Scientist: The target is maltose O-acetyltransferase from Flavobacteriaceae: MKIEKAHRGDAEKITDLTICSKNYWNYGDSQIAEWKDELTITSKYIDENQVYKLTINNELIGFYAFRPENNELVKLNFLFIEPKYIGKGHGKILMTDFVKRIEKTGHKKATLDADPNAEKFYESVGFKVVGKLKSSIKDRFLPIMEMEIKPAYNNI

The starting minibinder is: MADKIIVPLDELSEEVARRLEEAMDESDFDRIKDILVEAGILERDRDYEVRPIISYRERSAETPGGVYLEVYILGGGYTPPRRDASAANQ

In silico complex, binder last:
Amino acid sequence: MKIEKAHRGDAEKITDLTICSKNYWNYGDSQIAEWKDELTITSKYIDENQVYKLTINNELIGFYAFRPENNELVKLNFLFIEPKYIGKGHGKILMTDFVKRIEKTGHKKATLDADPNAEKFYESVGFKVVGKLKSSIKDRFLPIMEMEIKPAYNNI
Amino acid sequence: MADKIIVPLDELSEEVARRLEEAMDESDFDRIKDILVEAGILERDRDYEVRPIISYRERSAETPGGVYLEVYILGGGYTPPRRDASAANQ
Repeated sequence: MKIEKAHRGDAEKITDLTICSKNYWNYGDSQIAEWKDELTITSKYIDENQVYKLTINNELIGFYAFRPENNELVKLNFLFIEPKYIGKGHGKILMTDFVKRIEKTGHKKATLDADPNAEKFYESVGFKVVGKLKSSIKDRFLPIMEMEIKPAYNNI
Repeated sequence: MADKIIVPLDELSEEVARRLEEAMDESDFDRIKDILVEAGILERDRDYEVRPIISYRERSAETPGGVYLEVYILGGGYTPPRRDASAANQ
């Protein structure tokens, strides 16, 4: 099991995983097609953002992506796990890696817009709901969640 | 990477809020941009598009709470809004 920075050549595999993982919640192919642009992770995106992949025996299992919003806040844009590996602790492993990484950058908060099906997972990581965002699906909202990040102590 | 601004709807003049609501109902993003430029919230001189999203935020020490217009600014290298692009697992 290995977590490493993604490179631009991973764009197609990461996009395919994102689309499959998003449909784990049974949105259906029509709805997923409407979100295609949002779910596409291009080589340019990987070059310009912090993207980390989880592999087992060189198989892509999952990834997360984030960017700074300002000097105090980072936004987690993506967290996706290959459907057959969902519910086996890999999301927690990726989030532990994310938190450790952000502790080193000096940012004080992380934020995300959660799939409603994922709210409880992010609560278990330490995020709290602070608002909601209107979805493209009528009468659907995405929880806006935040978590405080402890500063790294050992910077020698 | 797209810039984003957050506009408290309660702090806009009644006329600006009304015009924004009408443009939002029609999904007229160019008109939304024009309204925000006229209101002094966005700059006119750059080639970009806007994508607005409604959010509701809870009151906190840092935020008064209420209804917000979250405006994604798309320029140069398009980055689409991340409205529905999160998933979880456990």

Colleague: Every structure and outcome here is computed, not measured.

Scientist: The first mutant is G75S+R82P. Binder Gly75 has no steady target contact, while Arg82, in the C-terminal tail, hydrogen-bonds to target Glu38's backbone and rests on Phe78. What happens?

Colleague: It is a better predicted binder and becomes the template for further substitutions. Ser75 makes no lasting contact either, and Pro82 keeps only target Phe78. Proline may helpfully stiffen the tail, but either substitution could be responsible.

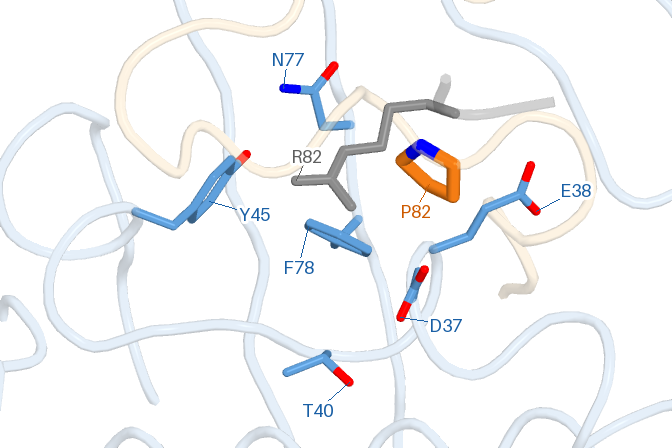
R82P near target Glu38, Asn77 and Phe78, with the old side chain gray, the new one orange and target residues blue. Each close-up shows one of several predicted models, with close polar atoms joined by dashes; the discussion ignores those that don't recur across predictions.

Scientist: What about A87S? This tail alanine only grazes target Leu79, Asp115 and Tyr122.

Colleague: The predicted effect is neutral, so Ala87 stays. Serine hydrogen-bonds to target Trp25, pairs backbones with Leu79 and touches Phe80. The new bonds may merely repay the cost of taking a hydroxyl out of water.

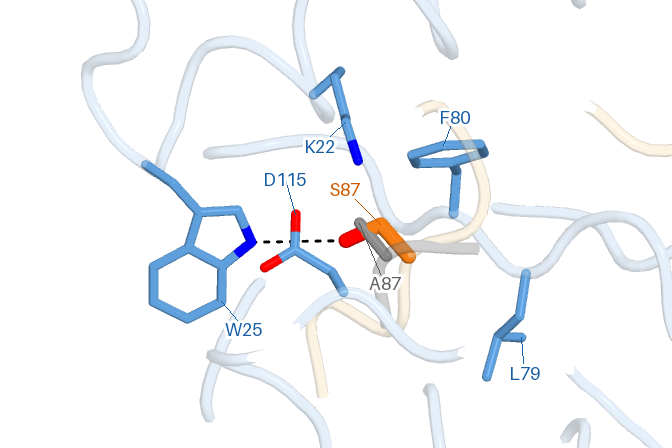
A87S with target Trp25, Leu79 and Phe80.

Scientist: Next is K4R+G65A+R83V. Binder Lys4, on the first strand, forms a salt bridge with target Glu69 near the like-charged Lys75. The loop glycine has no stable partner, and binder Arg83 skims target Glu38, Lys134, Ser136 and Leu142.

Colleague: This scores above the template, and all three carry forward. Val83 leans on target Glu38, while binder Arg4 and Ala65 hold no steady contacts. With several interactions lost elsewhere, the contacts don't explain the gain.

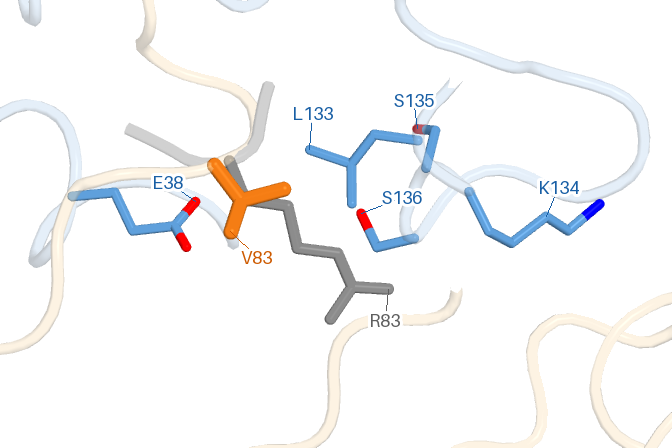
R83V with target Glu38 and Leu133 through Ser136.

Scientist: And D84A? The tail aspartate has a salt bridge to target Arg140, hydrogen bonds to Lys22 and Ser135, and contact with Trp35 and Leu142, but lies near the negative Glu38.

Colleague: It scores level with the template, which keeps Asp84. Alanine just brushes target Lys22 and Leu142. Relief from charge repulsion may offset the lost bonds.

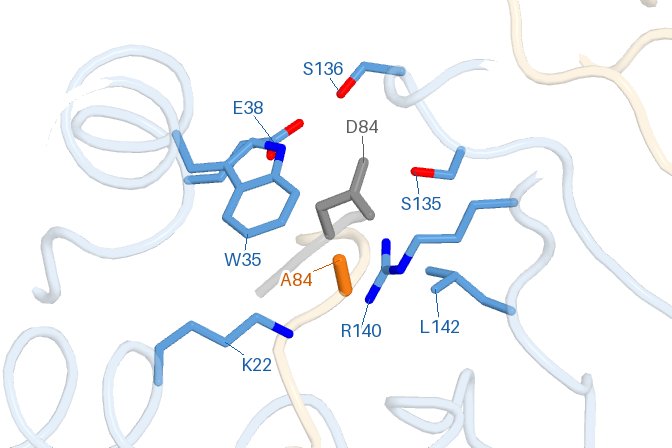
D84A with target Lys22, Trp35, Glu38 and Arg140.

Scientist: V83R puts arginine back where valine leans on target Glu38. How does that fare?

Colleague: It is strongly favored by the calculation and becomes the template. Arg83 bonds through its backbone to target Glu38 and lies against Leu133 and Ser135. Binder Asp84 also gains hydrogen bonds, so arginine may seat the tail better. The earlier triple's gain therefore probably comes from K4R, G65A or both.

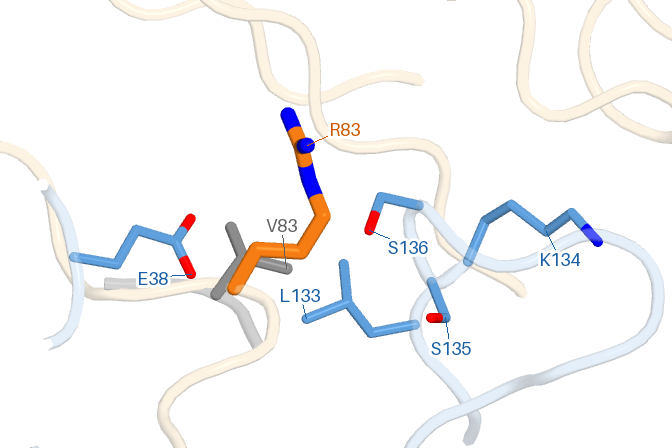
V83R with target Glu38, Leu133 and Ser135.

Scientist: Then D84P? The aspartate now hydrogen-bonds to target Lys22, Trp35, Glu38, Ser135 and Ser136, besides pairing with Arg140.

Colleague: That is a far poorer predicted binder. Proline touches target Asp113 instead, and the polar network disappears. Having neither a carboxylate nor a backbone NH, it probably cannot hold this stretch in place.

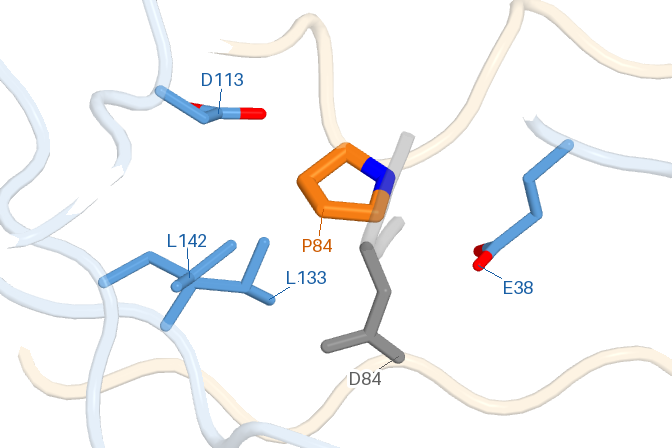
D84P with target Glu38, Asp113 and Leu142, the old binder overlaid on the new pose.

Scientist: What does I73V do? This third-strand isoleucine has no persistent target contact.

Colleague: The calculation has no real preference, so Ile73 remains. Valine also stays off the target, which may be why trimming a carbon matters little, although binder Gln90 loses a backbone bond to target Gly87.

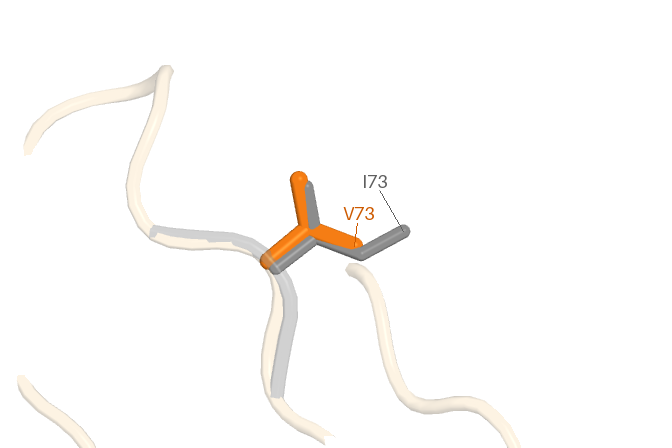
I73V, with no target residue close enough to draw.

Scientist: Consider A85W. The tail alanine nestles against target Glu38 and Leu39, with a backbone hydrogen bond to Glu38.

Colleague: The predicted effect is negative. Tryptophan reaches target Glu38, Phe78 and Phe80 but loses that bond, and binder Phe29 leaves target Ser135 and Ser136. The large ring may fit only by displacing its surroundings.

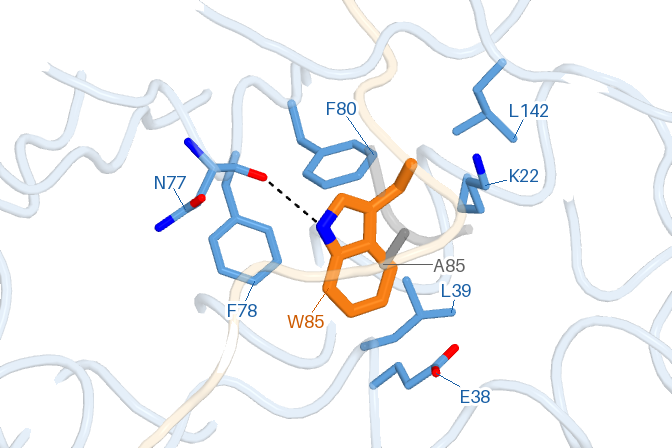
A85W with target Glu38, Leu39, Phe78 and Phe80.

Scientist: And I53F, on the second strand, where isoleucine sits against target Leu133 and Ile144?

Colleague: It is superior by the score, so Phe53 joins the template. It keeps both partners, and its broader ring may cover this hydrophobic patch more fully. Binder Arg4 also gains a salt bridge to target Glu69, and binder Tyr56 meets target Lys132.

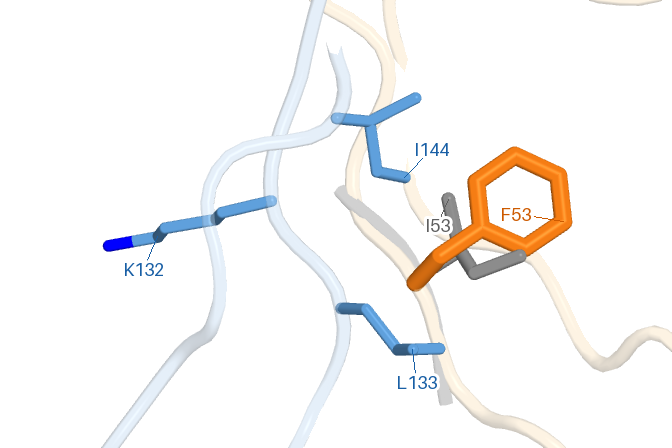
I53F with target Lys132, Leu133 and Ile144.

Scientist: Now S27G+I54S+P82L. The loop serine bonds to target Ser135's backbone and touches Ser136. The strand isoleucine lies against target Lys132, pairing backbones with it, and the proline rests on target Asn77 and Phe78.

Colleague: Together they score far below the template. Gly27 loses contact, Ser54 pairs with target Lys134 instead, and Leu82 moves to target Glu38. Altered strand pairing and looser loops could both contribute.

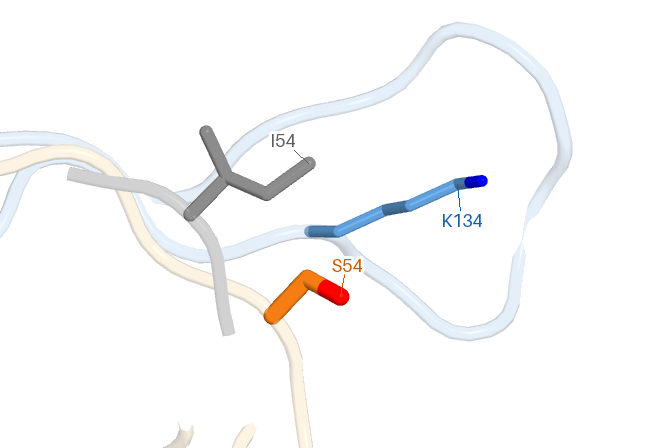
I54S with target Lys134, the old binder overlaid on the new pose.

Scientist: What about P82N alone, replacing that proline on target Asn77 and Phe78?

Colleague: It is heavily disfavored by the calculation. Asparagine keeps target Asn77 but loses Phe78, the binder shifts, and its strand pairing changes. Proline's rigid ring may help set the whole pose.

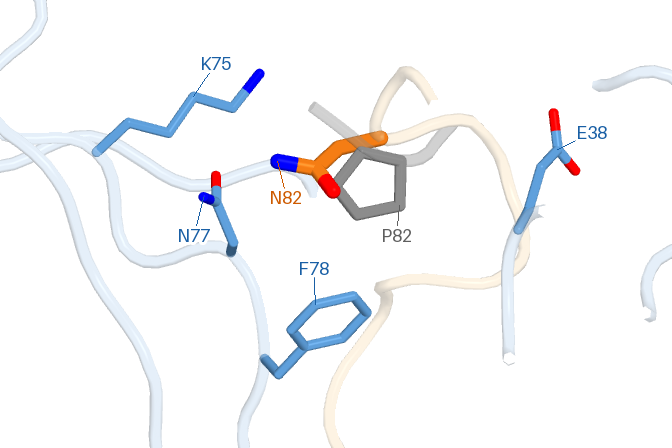
P82N with target Lys75, Asn77 and Phe78.

Scientist: Take R57G+R83I. Binder Arg57, in a loop, touches target Val130 and forms a salt bridge with Glu146. Binder Arg83 engages target Glu38, Leu133 and Ser135.

Colleague: This mutant is inferior by the score. Glycine loses the bridge and scarcely reaches target Val130, while isoleucine retains target Glu38 and Leu133 but not Ser135. Either loss might account for it.

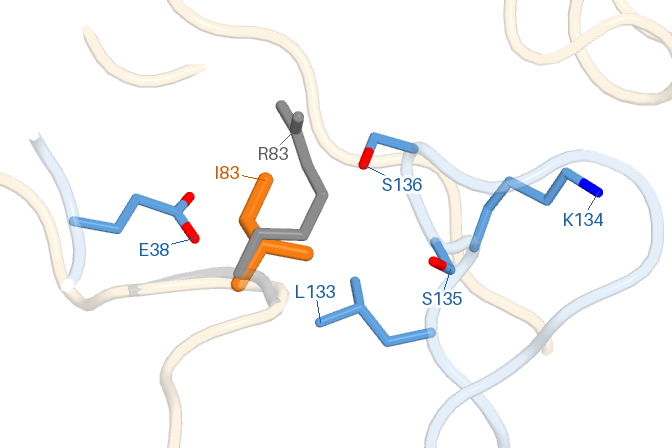
R83I with target Glu38, Leu133 and Ser135.

Scientist: How about F29Y+F53M+T79W? Binder Phe29, on the second helix, meets target Lys134 and Ser136. Phe53 covers target Leu133 and Ile144, and the backbone of tail residue Thr79 bonds to target Arg67.

Colleague: The predicted effect is strongly negative. Tyrosine has no steady contact, methionine keeps only target Leu133, and tryptophan merely grazes target Asp37. The binder shifts, perhaps because several supports weaken at once, so no single substitution takes the blame.

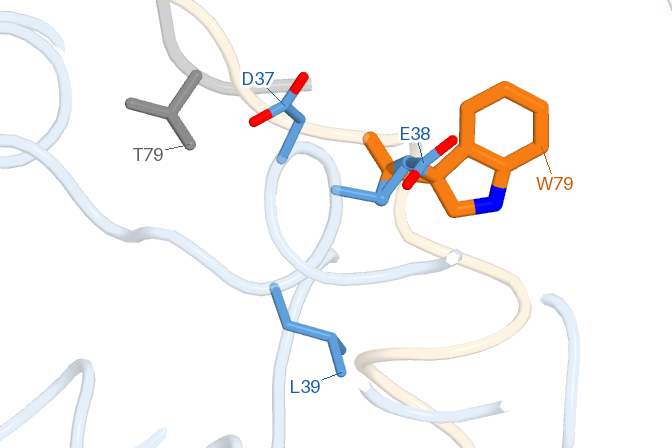
T79W with target Asp37, Glu38 and Leu39, the old binder overlaid on the new pose.

Scientist: And P52L+R83M+S86K? The strand proline pairs backbones with target Lys134, the arginine engages target Glu38, Leu133 and Ser135, and the tail serine bonds to target Asp113's backbone.

Colleague: They make a much poorer predicted binder. Leucine and methionine preserve the old contacts, the latter adding target Ser136. Lysine leaves target Asp113 to bond with the Ser21 and Lys22 backbones, beside Trp25, Phe80 and Asp115. Binder Glu26 also loses its salt bridge to target Lys138, and binder Ser27 its contacts. These rearrangements may outweigh the additions.

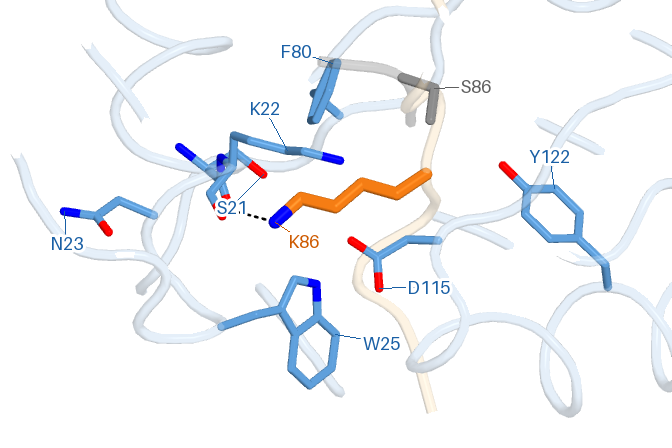
S86K with target Ser21, Lys22, Trp25 and Asp115, the old binder overlaid on the new pose.

Scientist: What of R51A+Q90L? The strand arginine hardly reaches target Leu133, while the terminal glutamine pairs backbones with target Gly91 and touches Phe121.

Colleague: The pair is far inferior by the score. The predicted placement is too uncertain to offer new contacts or an explanation.

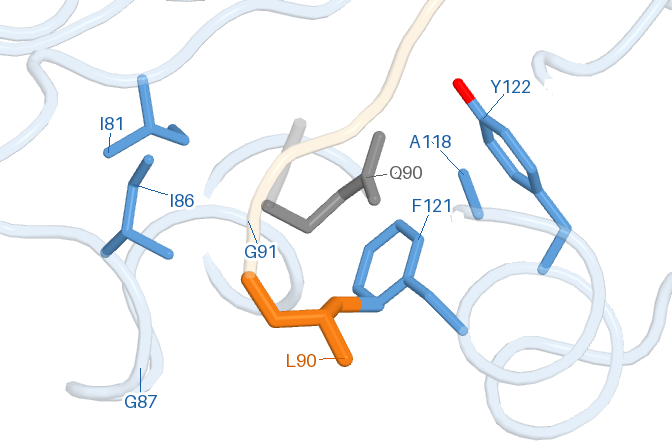
Q90L with target Gly87, Gly91 and Phe121.

Scientist: And P81R, where the tail proline rests against target Lys75?

Colleague: It scores far below the template. Arginine only skims target Glu38, and binder Thr79 loses its bond to target Arg67. Lost rigidity may matter, as may putting a positive charge near the target lysine.

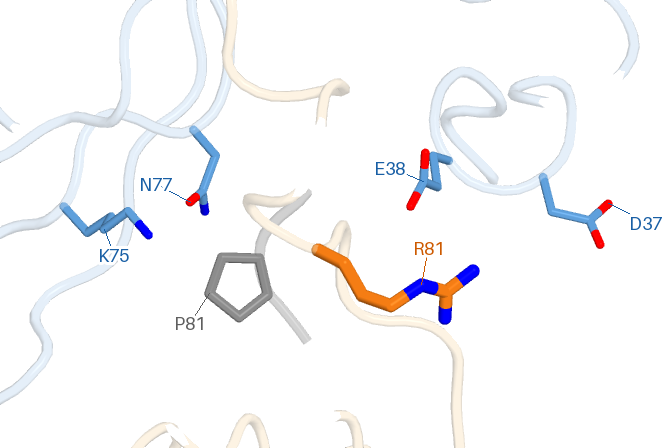
P81R with target Glu38, Lys75 and Asn77.

Scientist: What happens with A87Y? In this template the alanine makes backbone bonds with target Asn77 and Asp115 and touches Phe78 and Tyr122.

Colleague: It is disfavored by the calculation. Tyrosine instead bonds to target Trp25 and Leu79 and contacts Lys22, Phe80 and Asp115, while binder Arg83 and Ala85 lose interactions. Accommodating the ring probably pulls the preceding tail out of position.

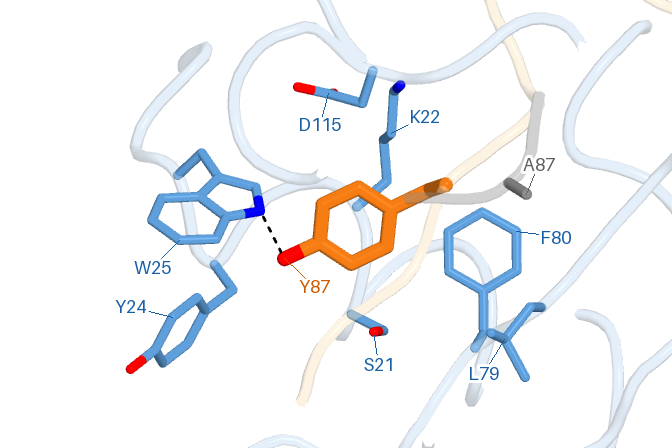
A87Y with target Lys22, Trp25, Leu79 and Phe80.

Scientist: And D84L? The aspartate still has its hydrogen bonds, including those to target Trp35, Ser135 and Ser136, and its bridge to Arg140.

Colleague: Here the predicted effect is sharply negative. Leucine lies against target Trp35, Glu38 and Leu39 without those bonds, suggesting that hydrophobic bulk cannot replace them. Alanine's neutral result comes from the Val83 template, where there is less of a network to lose.

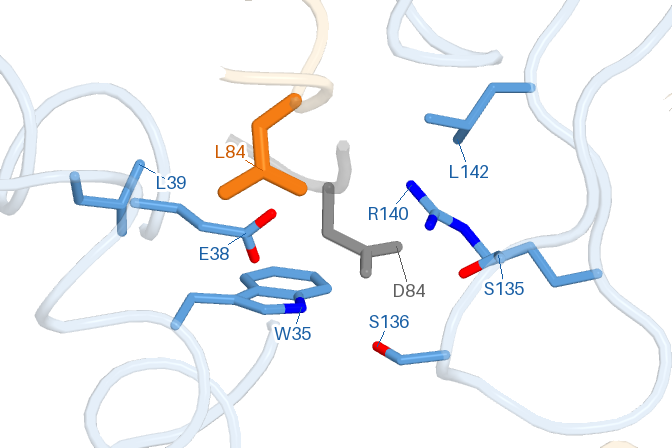
D84L with target Trp35, Glu38, Leu39 and Arg140.

Scientist: Which design comes out best overall?

Colleague: The one carrying K4R+I53F+G65A+G75S+R82P, a far better predicted binder than the start, with a confidently modelled interface: MADRIIVPLDELSEEVARRLEEAMDESDFDRIKDILVEAGILERDRDYEVRPFISYRERSAETPAGVYLEVYILSGGYTPPPRDASAANQ

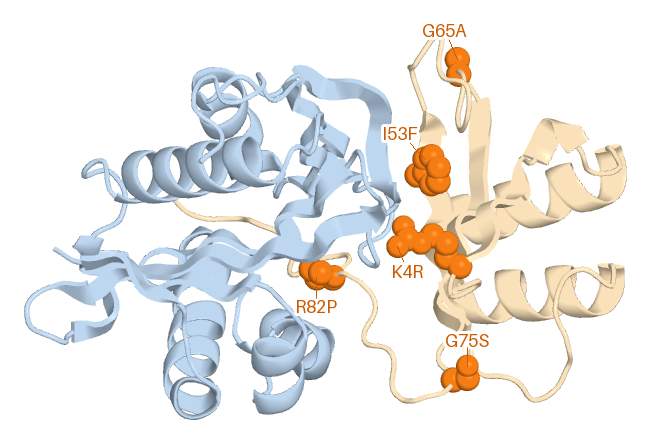
The final complex, with the target pale blue, the binder pale orange and side chains that differ from the start as orange spheres.

Scientist: So what does this target want from a binder?

Colleague: The predictions favor a paired strand and a closely fitted tail. Binder Pro52, Ile54 and Tyr56 pair backbones with target Lys134, Lys132 and Val130, and phenylalanine is preferred to isoleucine at binder position 53, over target Leu133 and Ile144. Binder Ser27, Phe29 and Arg57 add flanking contacts, though their individual worth is unresolved.

In the tail, the predictions favor rigid prolines at 81 and 82, arginine at 83, and aspartate at 84 facing target Trp35, Ser135, Ser136 and Arg140. Small side chains suit binder positions 85 and 87. The calculations argue against large aromatics there, proline or leucine at 84, and new contacts that come at the cost of the existing backbone bonds.